Designing a minibinder against a bacterial 2-oxo-4-hydroxy-4-carboxy-5-ureidoimidazoline decarboxylase

Target sequence: MKLQQFNQASAAEARTLIAHCVALEDWITALVAQRPYHTVERLLQRSDALARQWEGAVLSQALSAHPRIGERGQGRGKEVQLSAGEQSGVNADDDRLKQALHVGNIAYERRFGRVFLIRAKGRSGEEILAELHRRLDNDAQQEQQEALAQLREITLLRLKETFR

Starting binder sequence: MSELEKFFRYLYEQAPPSFRPFIEEFYEVIKEMKKKGLSKDILVFEMLKFYVKMSLYPDRLSEILDKFKKEIEKLMKEVEEENQ

In silico complex, binder last:
Amino acid sequence: MKLQQFNQASAAEARTLIAHCVALEDWITALVAQRPYHTVERLLQRSDALARQWEGAVLSQALSAHPRIGERGQGRGKEVQLSAGEQSGVNADDDRLKQALHVGNIAYERRFGRVFLIRAKGRSGEEILAELHRRLDNDAQQEQQEALAQLREITLLRLKETFR
Amino acid sequence: MSELEKFFRYLYEQAPPSFRPFIEEFYEVIKEMKKKGLSKDILVFEMLKFYVKMSLYPDRLSEILDKFKKEIEKLMKEVEEENQ
Repeated sequence: MKLQQFNQASAAEARTLIAHCVALEDWITALVAQRPYHTVERLLQRSDALARQWEGAVLSQALSAHPRIGERGQGRGKEVQLSAGEQSGVNADDDRLKQALHVGNIAYERRFGRVFLIRAKGRSGEEILAELHRRLDNDAQQEQQEALAQLREITLLRLKETFR
Repeated sequence: MSELEKFFRYLYEQAPPSFRPFIEEFYEVIKEMKKKGLSKDILVFEMLKFYVKMSLYPDRLSEILDKFKKEIEKLMKEVEEENQ
């Protein structure tokens, strides 16, 4: 998508163009309201500045459509396609890895009450499993901060891919 | 000997020597938690976490993992029934 298209769209149209990046109305609204952006780099910088203001309360809202790591997303649309691409490093044919990620997701959700978040692009399935195991030992506050950091990375990645 | 102790002795005897220290460490954690009033919810979490840890080591643990997963599933069902 071209940056000029985003800058010149109506507010309603511009919102639909970036809504797949993260399901957070305040972030979407603020990013749209601060158009125009001279460069994609400035758009990304503003996105990151907004995302650094996120606190733990936004995690449940943002996670409503995020699939579990190692599992295929349900439904259709841009969010599902991006999630599949973001998890391409996870080997779907490795039954040991799939079972371990499934068990790890259960453990994580039982302890923290939310889906496990990690920026999967650029990580092997083994690296993802190791991070999942390490983060299971975090206290609630530390894990909230790590989850928010991963949400920021995922959002930035999706925004980059949108304006590639 | 408790059912938990019998299960961990089985795991220890079946494990390759390189993994026995991990099983001992896990069992010591469970014993300390039991001394302080271990709930079945906490036990389920610790077993799920240990399953993930064992899965990080691809060597010859599949049979042990299968039995461990079955025990976890049994405990999870018991917790769900108690929370009704």

None of these binders was made or assayed, and every structure and outcome described here is a computed prediction.

Mutant 1. Leu48Arg, in helix 3 of the binder, made the modelled interaction far weaker. Leu48 had rested against Val103, Ile106 and Ala107 of the target, three nonpolar side chains on one helix. With arginine there, the binder could not be placed on the target with any confidence. A likely reason is that this hydrophobic patch offered nothing to compensate for burying a positive charge. The starting design remained the current lead.

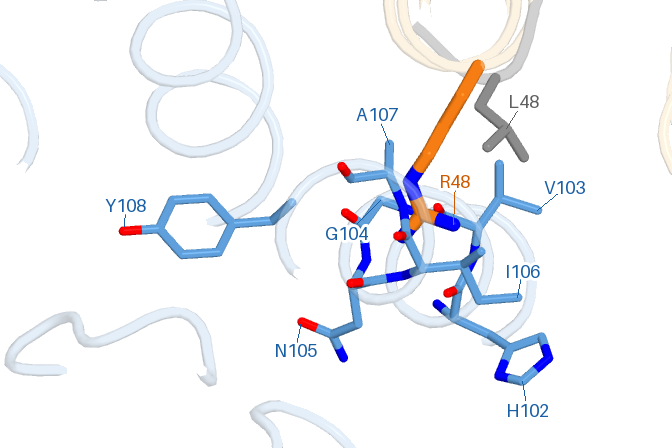
Leu48Arg laid onto the earlier design's pose near target Val103, Ile106 and Ala107, with the old side chain in gray, the new one in orange and the target's residues in blue. Each close-up shows one of several predicted models, with close polar atoms joined by dashes; some don't hold up in repeat predictions, and the text doesn't count them.

Mutant 2. Val44Leu, one turn earlier in helix 3, gave a better predicted binder. Both valine and leucine lay against the target's Arg110, so the partner did not change. Arginine has a stretch of hydrocarbon below its charged tip, and the longer leucine may have covered it more fully. Leucine also favors a helix more than the beta-branched valine does. This mutant became the current lead.

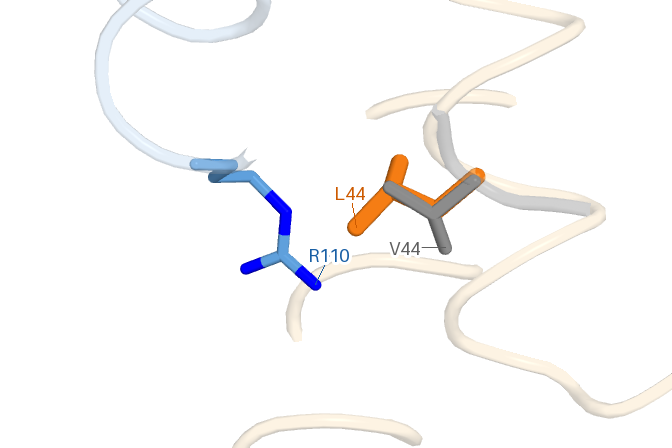
Val44Leu beside Arg110 of the target.

Mutant 3. With Leu44Glu, the design ranked far worse. The glutamate kept the packing against target Arg110 and added a salt bridge to it. Elsewhere, binder Tyr51 gained contact with target Gln99, while binder Leu48 lost target Ile106. A charged group must shed water to enter an interface, and the salt bridge may not have repaid that cost, especially with the binder's Asp41 already paired to the same arginine. Leu44 was kept.

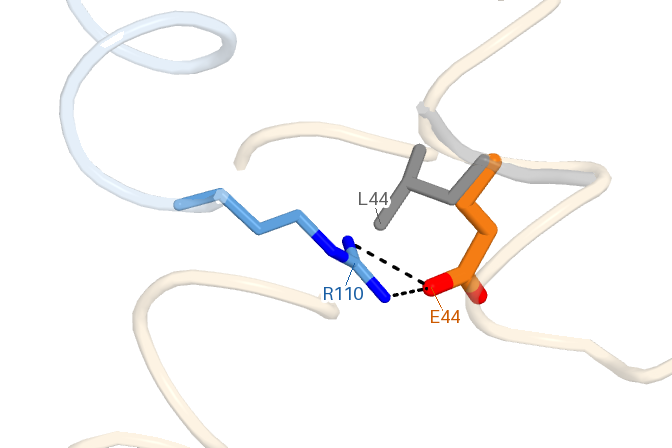
Leu44Glu with target Arg110.

Mutant 4. Lys69Asp, in the binder's helix 4, brought a large predicted loss. The lysine had only grazed Gln99 and Val103 of the target, yet the aspartate mutant had no reliable bound pose. Such light contacts do not explain the result. Reversing the charge, or introducing a residue that suits helices poorly, may have disturbed the binder itself. The substitution was dropped.

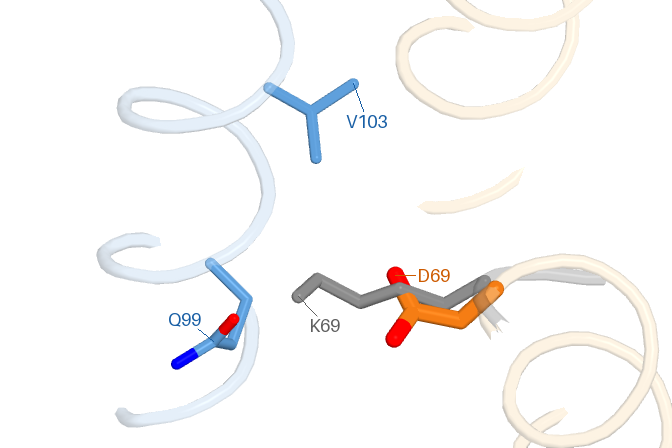
Lys69Asp superimposed on the earlier design's pose, with target Gln99 and Val103.

Mutant 5. Phe45Asn, in helix 3, left the ranking about where it was. The phenylalanine ring had packed against target Ala107, Arg111 and Leu136, whereas asparagine made a hydrogen bond to target Arg110. Binder Asp41 also gained a backbone hydrogen bond with Arg110, and binder Ser55 lost its backbone hydrogen bond with target Arg96. The new polar contacts may have offset the lost packing, or the ring may have contributed less than its size suggested. The current lead kept Phe45.

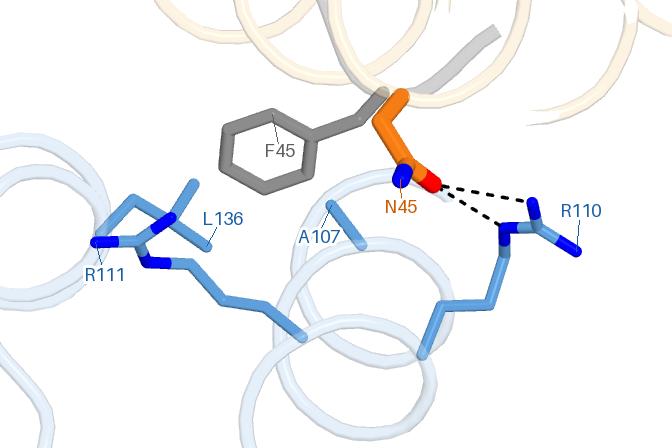
Phe45Asn among target residues Ala107, Arg110, Arg111 and Leu136.

Mutant 6. Met33Ala, in the binder's helix 2, produced neither a predicted gain nor a loss. Neither side chain made a lasting contact with the target, which fits the indifferent result. The backbone hydrogen bond between binder Ser55 and target Arg96 disappeared again, so that bond seemed easy to lose at little cost. Met33 stayed.

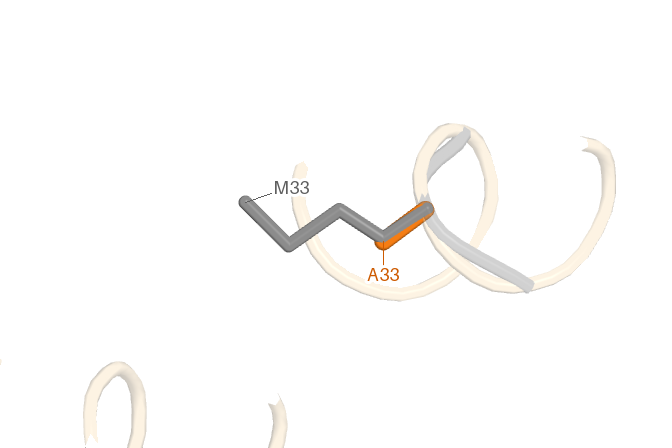
Met33Ala with the old binder laid onto the new pose, where no target residue is close enough to be drawn.

Mutant 7. Val52Trp, in helix 3, was a far poorer predicted binder. The valine had nestled among Val103, Leu129 and His133 of the target, touching two helices at once. No trustworthy complex emerged with tryptophan. Both residues are hydrophobic, so size was the probable problem: a space that suited valine could hardly take a double ring without pushing the proteins apart. Val52 was retained.

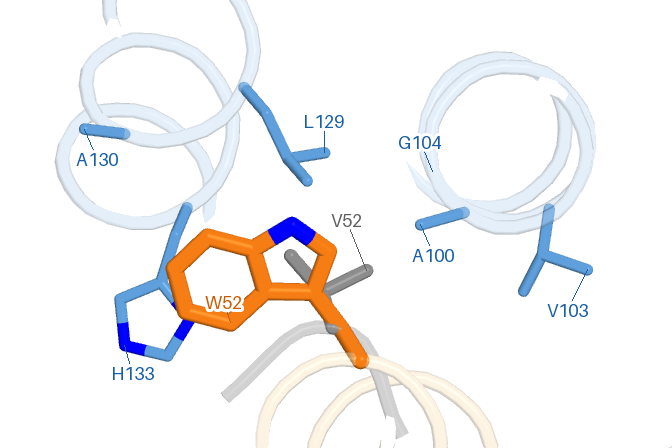
Val52Trp with the surrounding target residues, including Val103, Leu129 and His133.

Mutant 8. Phe45Lys weakened the modelled interaction. The ring's packing on target Ala107, Arg111 and Leu136 was gone, and the lysine merely brushed target Arg110. Contact with target Val103 was gained by binder Lys69 and lost by binder Leu48. Since asparagine had been tolerated here, removing the ring was probably not the whole cause. Lysine supplied no replacement hydrogen bond and put a positive charge near two target arginines, which may have repelled it. The current lead was unchanged.

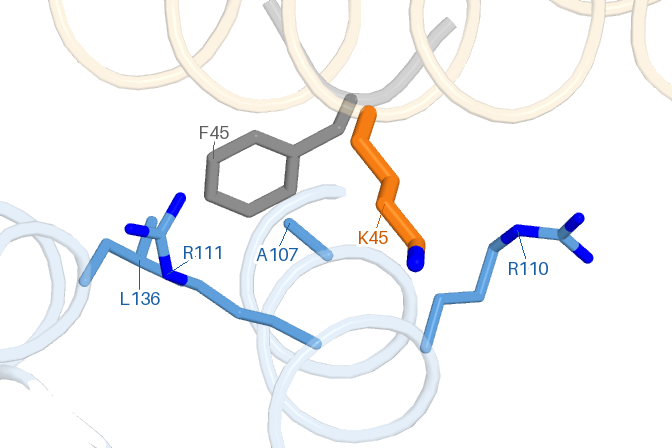
Phe45Lys near the target's Ala107, Arg110, Arg111 and Leu136.

Mutant 9. A large predicted loss followed Asp41Met, near the start of helix 3. The aspartate had formed a salt bridge with target Arg110, and methionine hardly reached that residue. Together with the results at position 44, this suggested a division of labor around the arginine, with an acid at binder position 41 meeting its charge and a nonpolar residue at 44 packing alongside. Asp41 remained in place.

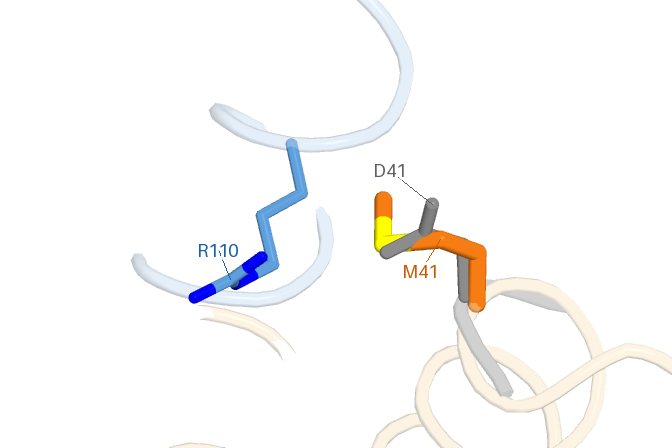
Asp41Met next to target Arg110.

Mutant 10. Tyr51Arg, in helix 3, ranked far worse than the current lead. In that design the tyrosine lay on Ala100 and Val103 of the target, and with arginine the prediction did not settle on a credible pose. A flexible, charged side chain was presumably a poor replacement for a flat ring over these small nonpolar residues. The substitution was not carried forward.

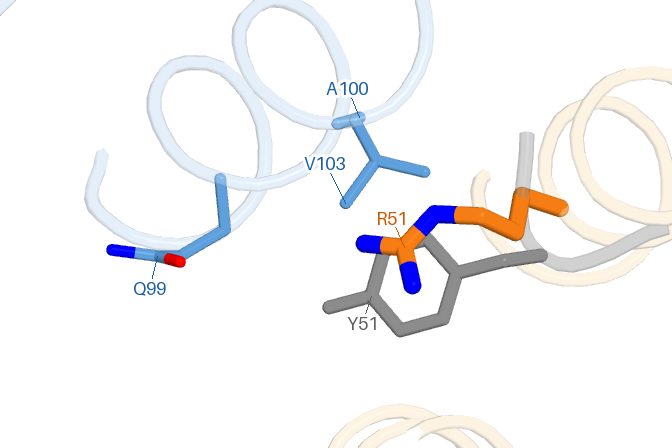
Tyr51Arg overlaid on the earlier design's pose, with target Gln99, Ala100 and Val103.

Mutant 11. With Tyr51Ile, the modelled interaction became much weaker. Isoleucine held on to target Val103 but lost the tyrosine's contact with target Ala100. Binder Pro58 came to rest on target Arg96, and binder Leu48 lost target Ile106. Hydrophobicity alone was evidently not enough at position 51, where the reach and broad face of tyrosine seemed to matter. Tyr51 was kept.

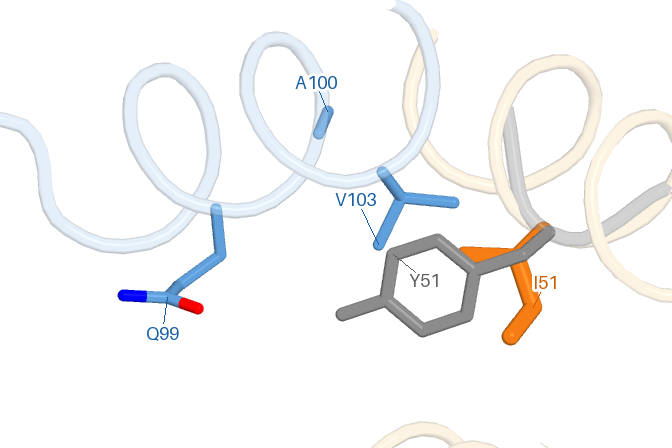
Tyr51Ile facing Gln99, Ala100 and Val103 of the target.

Mutant 12. Phe45Ser was about as good a predicted binder as the current lead. Like asparagine, serine exchanged the ring's packing for a hydrogen bond to target Arg110. Once more binder Asp41 gained a backbone hydrogen bond with that arginine, and binder Ser55 lost its bond with target Arg96. Two small, neutral, polar residues had now behaved alike, which supported the idea that lysine's charge or length had been its drawback. With nothing gained, Phe45 stayed.

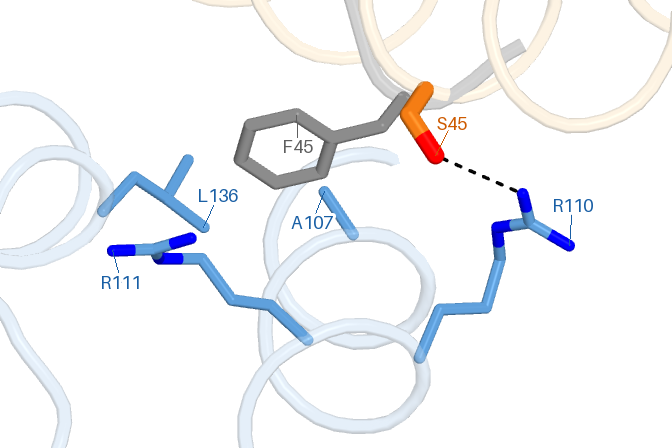
Phe45Ser with target Ala107, Arg110, Arg111 and Leu136.

Mutant 13. Leu48Phe gave a poorer predicted binder. Phenylalanine kept the leucine's contacts with target Val103, Ile106 and Ala107 and also reached target Arg110, but the neighboring binder residue Val52 lost touch with Val103. The bulkier ring may have propped helix 3 away from its best fit. The loss was milder than with arginine, consistent with a site that preferred a nonpolar side chain of moderate size. The current lead retained Leu48.

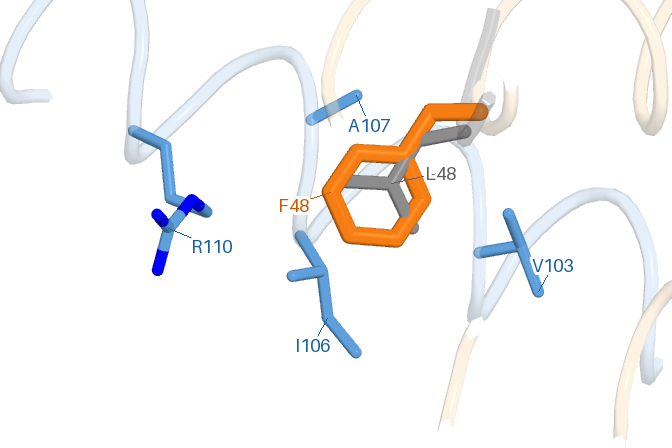
Leu48Phe against target Val103, Ile106, Ala107 and Arg110.

Mutant 14. Ser55Ala, near the end of helix 3, made the modelled interaction stronger. Alanine preserved the backbone hydrogen bond with target Arg96, which needs no side-chain hydroxyl, and added packing against that residue. The binder's helix 1 also gained contacts: Glu3 formed a salt bridge with target Arg110, Phe7 packed on target Ile106, and Tyr10 made a hydrogen bond to target His102. Binder Leu48 gave up its contact with Ile106. Removing the hydroxyl may have steadied the helix and let the binder seat more closely, although the contacts do not show which change mattered most. This mutant, which also carried Leu44, became the current lead.

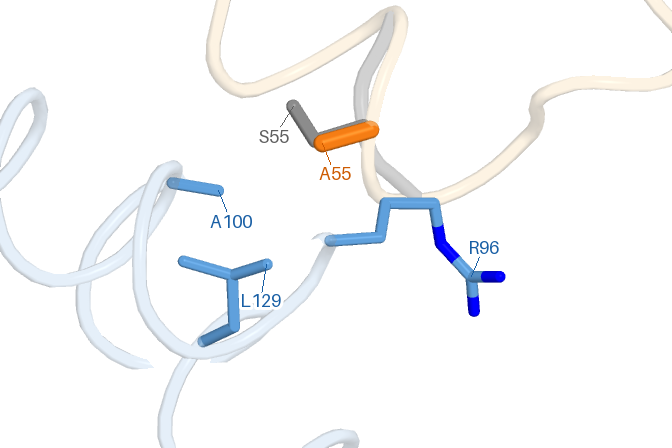
Ser55Ala with Arg96, Ala100 and Leu129 of the target.

Mutant 15. Tyr51His resulted in a large predicted loss. In the current lead, tyrosine packed on target Gln99 and Val103, and histidine kept only Val103. Binder Leu48 regained target Ile106, but the newly acquired contacts of binder Glu3, Phe7 and Tyr10 all vanished. A smaller, more polar ring apparently could not support the same pose. As with arginine and isoleucine, the result pointed to a need for tyrosine's large, largely nonpolar face. The substitution was discarded.

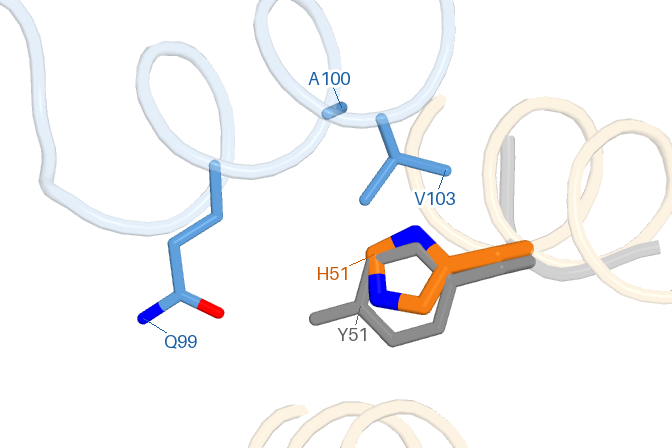
Tyr51His beside target Gln99, Ala100 and Val103.

The best design overall was mutant 14, which carried Val44Leu/Ser55Ala. It ranked far better than the starting binder, and its interface was predicted with confidence.

Final binder sequence: MSELEKFFRYLYEQAPPSFRPFIEEFYEVIKEMKKKGLSKDILLFEMLKFYVKMALYPDRLSEILDKFKKEIEKLMKEVEEENQ

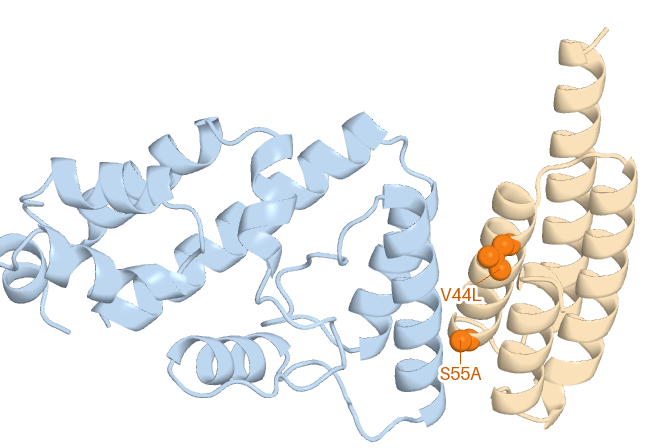
The whole final complex, with the target in pale blue, the binder in pale orange and the side chains that differ from the start as orange spheres.

On this target, the predictions favored a closely fitted binder helix 3 with a nonpolar center. Its core was leucine at 48 on target Val103 and Ala107, tyrosine at 51 on target Gln99 and Val103, and a compact valine at 52 among target Val103, Leu129 and His133. At one end, target Arg110 was best served by aspartate at binder position 41 and leucine at 44. At the other, alanine at 55 suited target Arg96. Binder Lys49, Lys53 and Leu56 contacted the target helix running from Leu129 to Asp137, and the binder's helix 1 added further contacts, but none of those positions was varied.

Binder position 45 was more forgiving, accepting phenylalanine, asparagine or serine, and position 33 tolerated alanine. The predictions argued against arginine at 48 or 51, larger rings at 48 or 52, isoleucine or histidine at 51, glutamate at 44, lysine at 45, aspartate at 69 and removing the acid at 41. They favored small adjustments of fit that kept the center nonpolar and preserved the salt bridge from binder Asp41 to target Arg110.